A binder for the HTH luxR-type domain-containing protein from Citrobacter faces a mixed surface, where nonpolar side chains lie among charged ones. Covering such a site means displacing water without leaving polar groups stranded. The binder here is a helical miniprotein of 63 residues. Every structure, gain and loss described is a computed estimate, not a measurement.

Target sequence: MYLVITQDRFLFYSISCILGPDMTEHIRCVEDICLQRHRHAHVILDTFKNNVIYTPLAERIALIEPERMYIMSPFGIKKCFPGMKVRFIPRAIQVQDLKELVVHGRFYEWQPKIYLTRRQHHIITMTLLHKSQRVITDDLNISIKTLFSHKYNIMLLLNLKKFSGLMSHPFSLYLRYEQHDMHGMAE

Starting binder, the initial baseline: MNEEEVREFERKYPDLYRAIEELAEKKGIPREEFLEYLETADQNPPLMGAYVQGQLDEIKAAE

## Trial 1: Glu36

Mutating the binder's glutamate 36 to arginine gives a design that underperforms the baseline in silico. Glu36, on helix 3, forms a salt bridge with the target's Arg9 and rests against Phe10. The variant has no reliable pose, but repulsion between the arginines is a plausible cause.

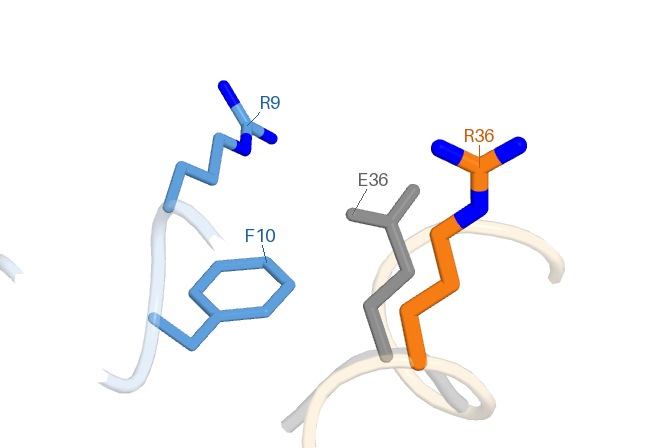
Glutamate 36 (gray) to arginine (orange), with the target's Arg9 and Phe10 in blue. Dashes in these pictures mark polar contacts in a single prediction; a bond that most other predictions lack is treated as absent in the text.

## Trial 2: Tyr51

Changing tyrosine 51 to isoleucine underperforms by a wide margin. From helix 4, the tyrosine lies against the target's Tyr13 and Ser14. A shorter, branched side chain may fail to cover that surface, though the variant's placement is uncertain.

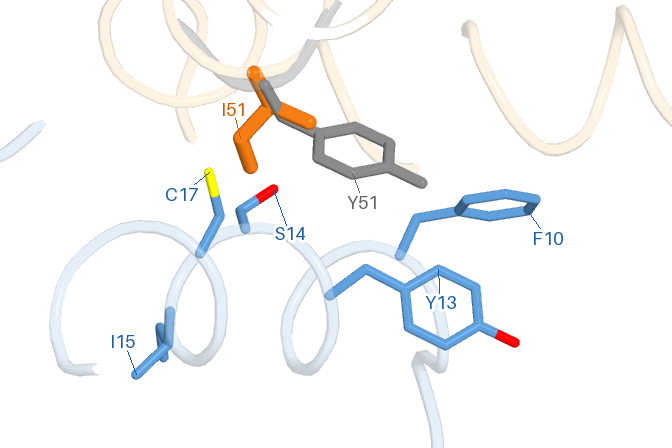
Tyrosine 51 to isoleucine, overlaid on the baseline pose, with target Phe10, Tyr13, Ser14 and Cys17.

## Trial 3: Tyr51

Tyrosine 51 to arginine also underperforms heavily. Arginine is long enough to reach the target's Tyr13 and Ser14, yet no dependable complex emerges. Together with isoleucine, this suggests that neither length nor hydrophobicity alone replaces the aromatic ring.

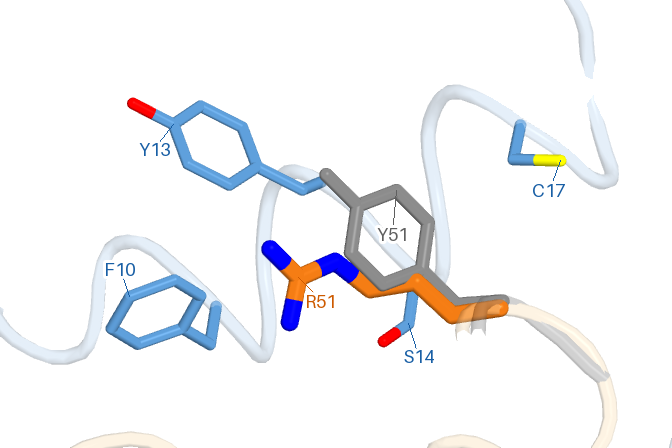
Tyrosine 51 to arginine, overlaid on the baseline pose, with target Phe10, Tyr13, Ser14 and Cys17.

## Trial 4: Ala50

With alanine 50 changed to leucine, the design underperforms. This helix 4 alanine only grazes the target's Val95, but a light contact need not mean spare room. Leucine may crowd the interface, although the model is too uncertain to confirm it.

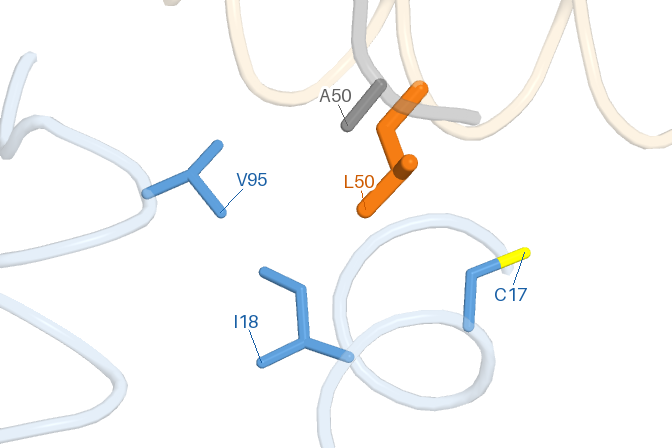
Alanine 50 to leucine, with target Cys17, Ile18 and Val95.

## Trial 5: Leu47

The mutation of leucine 47 to tyrosine underperforms severely. Leu47, on helix 4, nestles among the target's Ile18, Ile93, Val95 and Leu98. The variant cannot be placed reliably; a rigid ring with a polar hydroxyl probably suits this aliphatic pocket poorly.

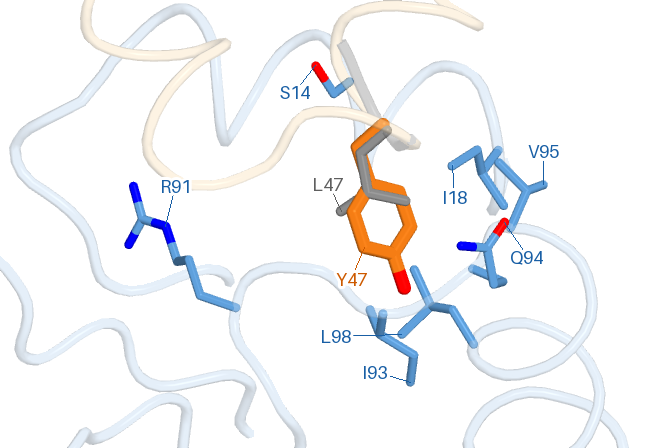
Leucine 47 to tyrosine, overlaid on the baseline pose, with target Ile18, Ile93, Val95 and Leu98.

## Trial 6: Glu36

Changing glutamate 36 to threonine underperforms in silico. Short and neutral, threonine cannot reproduce the salt bridge to the target's Arg9. Its own contacts are unresolved, but the result suggests that losing the acid is costly even without charge reversal.

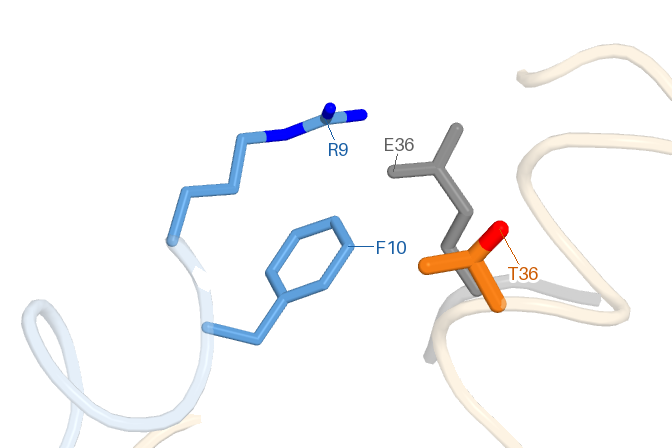
Glutamate 36 to threonine, with target Arg9 and Phe10.

## Trial 7: Leu47

Mutating leucine 47 to phenylalanine leaves the design far behind the baseline. Again there is no trustworthy pose. Since phenylalanine lacks tyrosine's hydroxyl, the ring's size and shape are the likelier obstacle in the target pocket around Ile18 and Ile93.

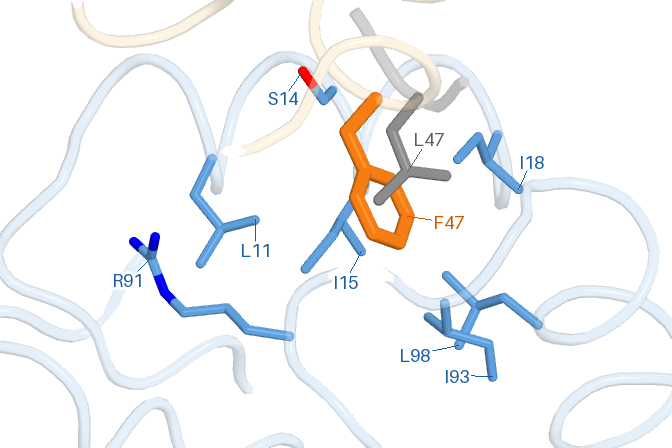
Leucine 47 to phenylalanine, with target Leu11, Ile15, Ile18, Ile93 and Leu98.

## Trial 8: Glu33

Glutamate 33 to tryptophan underperforms markedly. On helix 3, Glu33 leans against the target's Phe10. An indole might seem a good partner for that ring, but the variant finds no convincing placement, and the original contact does not explain the loss.

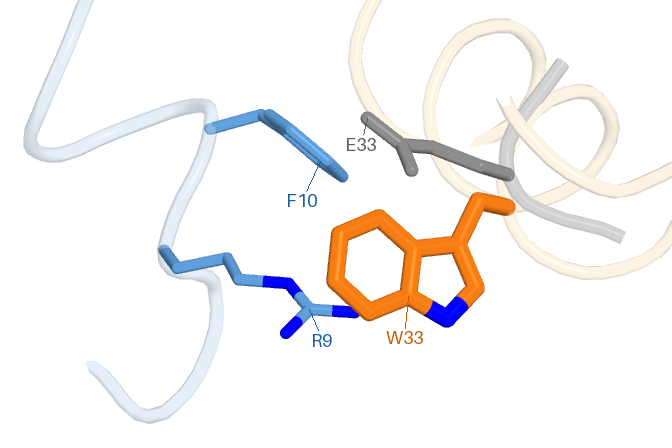
Glutamate 33 to tryptophan, with target Arg9 and Phe10.

## Trial 9: Thr40

Changing threonine 40 to lysine underperforms by a large margin. Thr40, on helix 3, hydrogen-bonds to the target's Asp8 and fits against Phe10 and Leu11. Lysine could in principle pair with Asp8, but is probably too long for this partly nonpolar spot; its position remains undetermined.

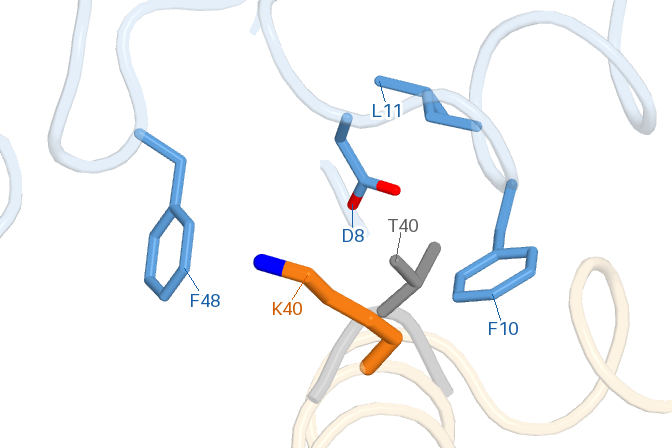
Threonine 40 to lysine, with target Asp8, Phe10, Leu11 and Phe48.

## Trial 10: Thr40

Threonine 40 to asparagine underperforms too, though less severely. Asparagine can still form hydrogen bonds, but has no methyl group to offer the target's Phe10 and Leu11. With no firm pose, a need for threonine's compact, mixed character remains an inference.

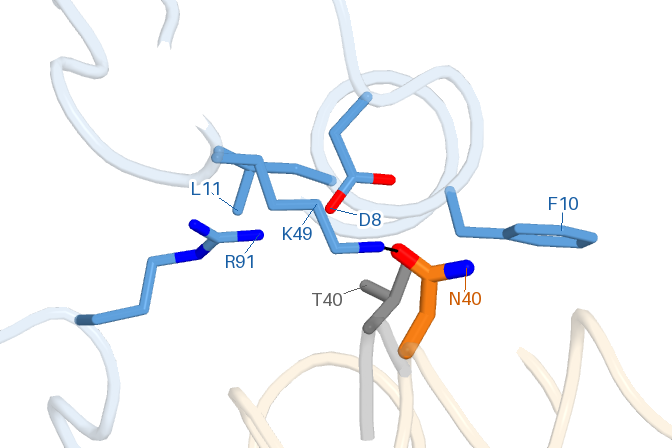
Threonine 40 to asparagine, with target Asp8, Phe10, Leu11, Lys49 and Arg91.

## Trial 11: Tyr37

Changing tyrosine 37 to methionine outperforms the baseline by a wide margin in silico. Both side chains reach from helix 3 to the target's Phe10, and the new contacts appear elsewhere. The binder's Glu33 gains a salt bridge with target Arg9, and its Ala50 meets target Ile18. Flexible methionine may let both helices settle more closely than the rigid ring allows. This variant becomes the baseline.

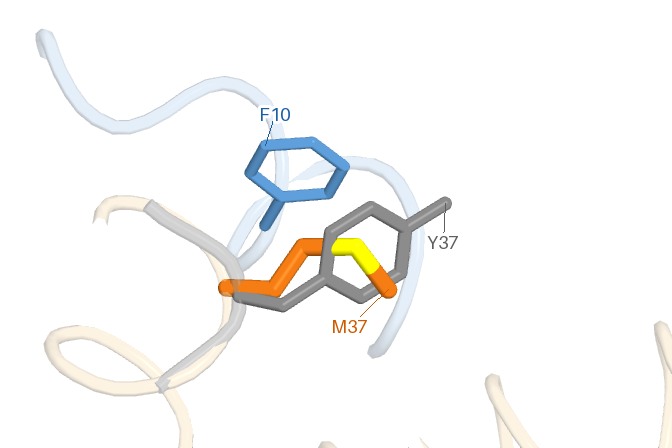
Tyrosine 37 to methionine, with target Phe10.

## Trial 12: Pro45

Proline 45 to tyrosine underperforms the new baseline. At the start of helix 4, proline sits against the target's Ala92, whereas tyrosine merely brushes Ala92 and Gln94. The larger residue makes looser contact, and may also sacrifice useful backbone rigidity.

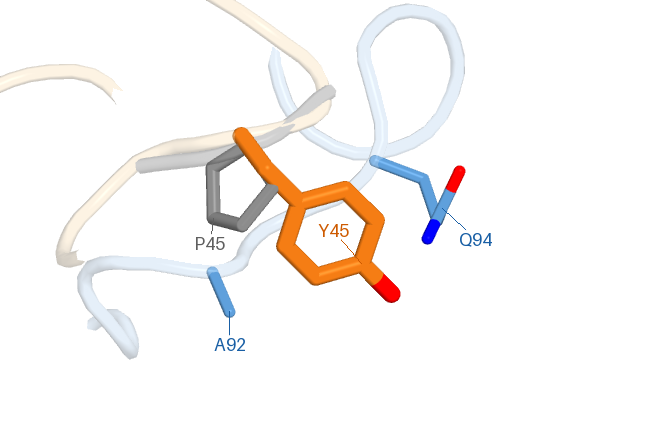
Proline 45 to tyrosine, with the baseline overlaid on the new pose beside target Ala92 and Gln94.

## Trial 13: Gln43

Mutating glutamine 43 to glutamate underperforms heavily. This helix 3 position keeps its contact with the target's Phe48 and gains a salt bridge to Arg91, but the new charge also lies near Asp8. The binder's Ala50 loses target Ile18 as well. Repulsion between the acids plausibly outweighs the added attraction.

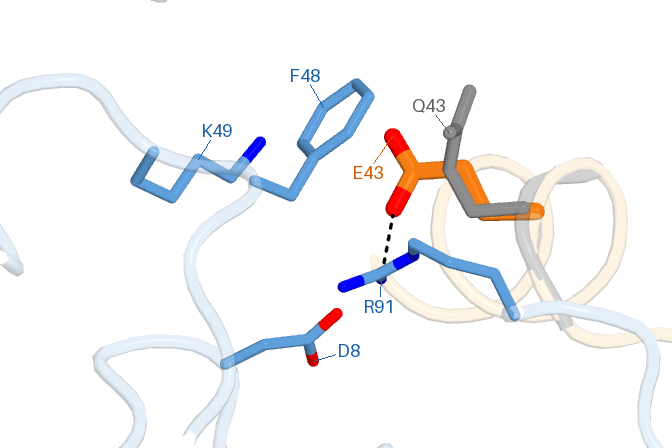
Glutamine 43 to glutamate, with target Asp8, Phe48, Lys49 and Arg91.

## Trial 14: Leu47

Leucine 47 to tyrosine, now alongside Met37, again underperforms severely. Leucine's fit among the target's Ile18, Ile93, Val95 and Leu98 gives way to an ill-defined complex. The pocket seems no more tolerant of a ring in this background.

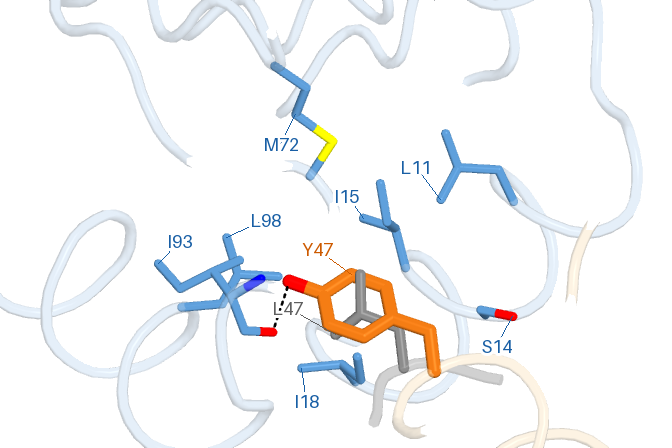
Leucine 47 to tyrosine, with target Ile15, Ile18, Met72, Ile93 and Leu98.

## Trial 15: Glu36

With glutamate 36 changed to tryptophan, the design greatly underperforms. Tryptophan spreads across the target's Asp8, Arg9 and Phe10 and hydrogen-bonds to Asp8, but gives up the Arg9 salt bridge. On the binder's helix 4, Pro46 loses target Ala92 and Ala50 loses target Ile18. Every replacement tried here points to the value of the acid.

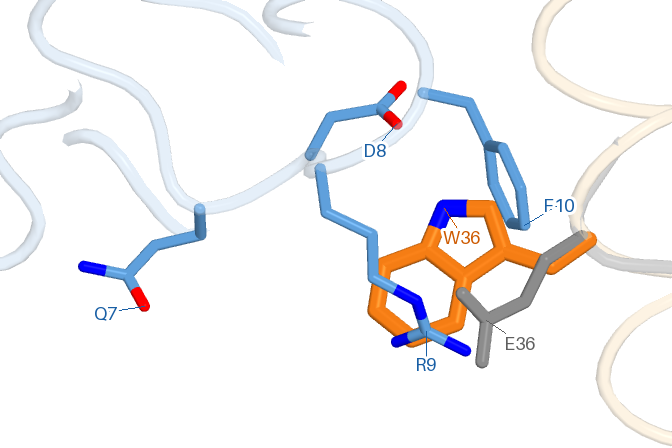
Glutamate 36 to tryptophan, with the baseline overlaid on the new pose beside target Gln7, Asp8, Arg9 and Phe10.

## Trial 16: Glu33

Glutamate 33 to tryptophan, repeated with Met37 present, falls far short of the baseline. Tryptophan still touches the target's Arg9 and Phe10, but forms no salt bridge. Although the binder's Asn44 gains target Ala92, its Pro46 loses Ala92 and Ile93, and its Ala50 loses Ile18. Bulk on helix 3 may be displacing helix 4.

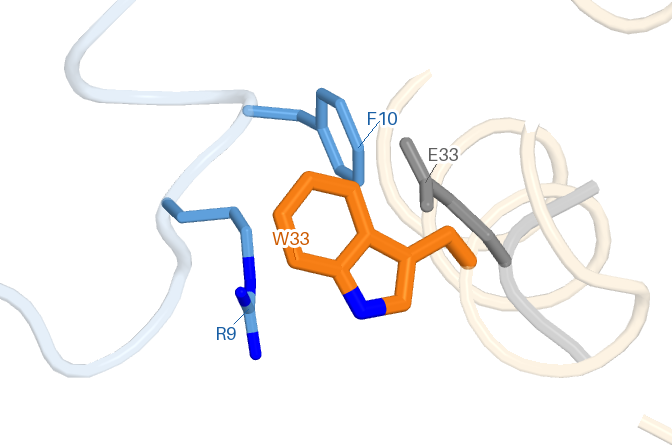
Glutamate 33 to tryptophan, with target Arg9 and Phe10.

## Trial 17: Asn44

Changing asparagine 44 to serine outperforms the baseline in silico. In the loop between helices 3 and 4, asparagine rests against the target's Leu11 and Arg91; serine instead hydrogen-bonds to Arg91's backbone and side chain. The binder's backbone also gains hydrogen bonds, from Gln43 to the backbone of target Ala92 and from Leu47 to target Ser14. The smaller residue probably lets the loop draw closer, and the mutation is kept.

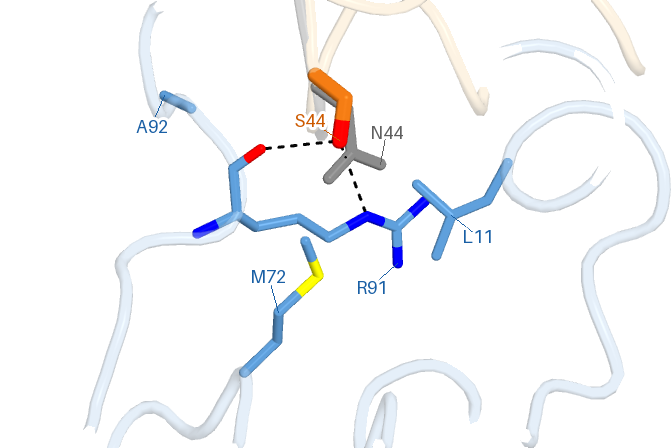
Asparagine 44 to serine, with target Leu11, Met72, Arg91 and Ala92.

## The resulting design

The best design carries tyrosine 37 to methionine and asparagine 44 to serine. It far outperforms the start in silico, with a confidently predicted interface.

Final sequence: MNEEEVREFERKYPDLYRAIEELAEKKGIPREEFLEMLETADQSPPLMGAYVQGQLDEIKAAE

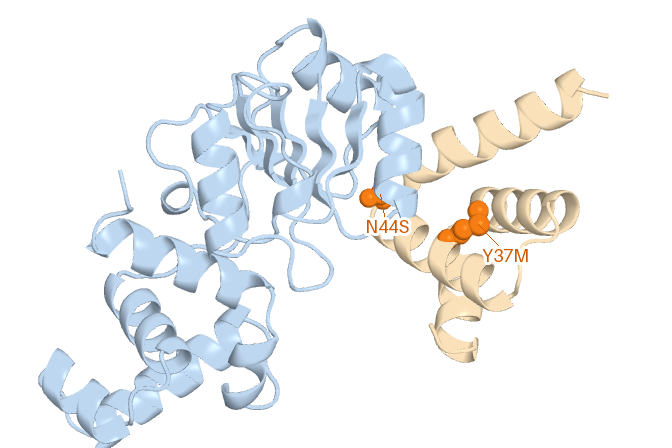
The final complex, with the target pale blue, the binder pale orange, and the binder's Met37 and Ser44 side chains as orange spheres.

On helix 3, the predictions favor glutamates at 33 and 36 to pair with the target's Arg9, a flexible methionine at 37 against Phe10, and a compact threonine at 40 to bond with Asp8. In and beside the loop, they favor neutral glutamine at 43 and a small hydroxyl at 44 for the target's Arg91. Helix 4 does best with proline at 45, leucine at 47 in the aliphatic pocket, a small alanine at 50 and an aromatic tyrosine at 51.

The same predictions argue against bulky rings at 33, 36, 45 and 47, larger residues at 40 and 50, losing the acid at 36, and adding a negative charge at 43, close to the target's Asp8.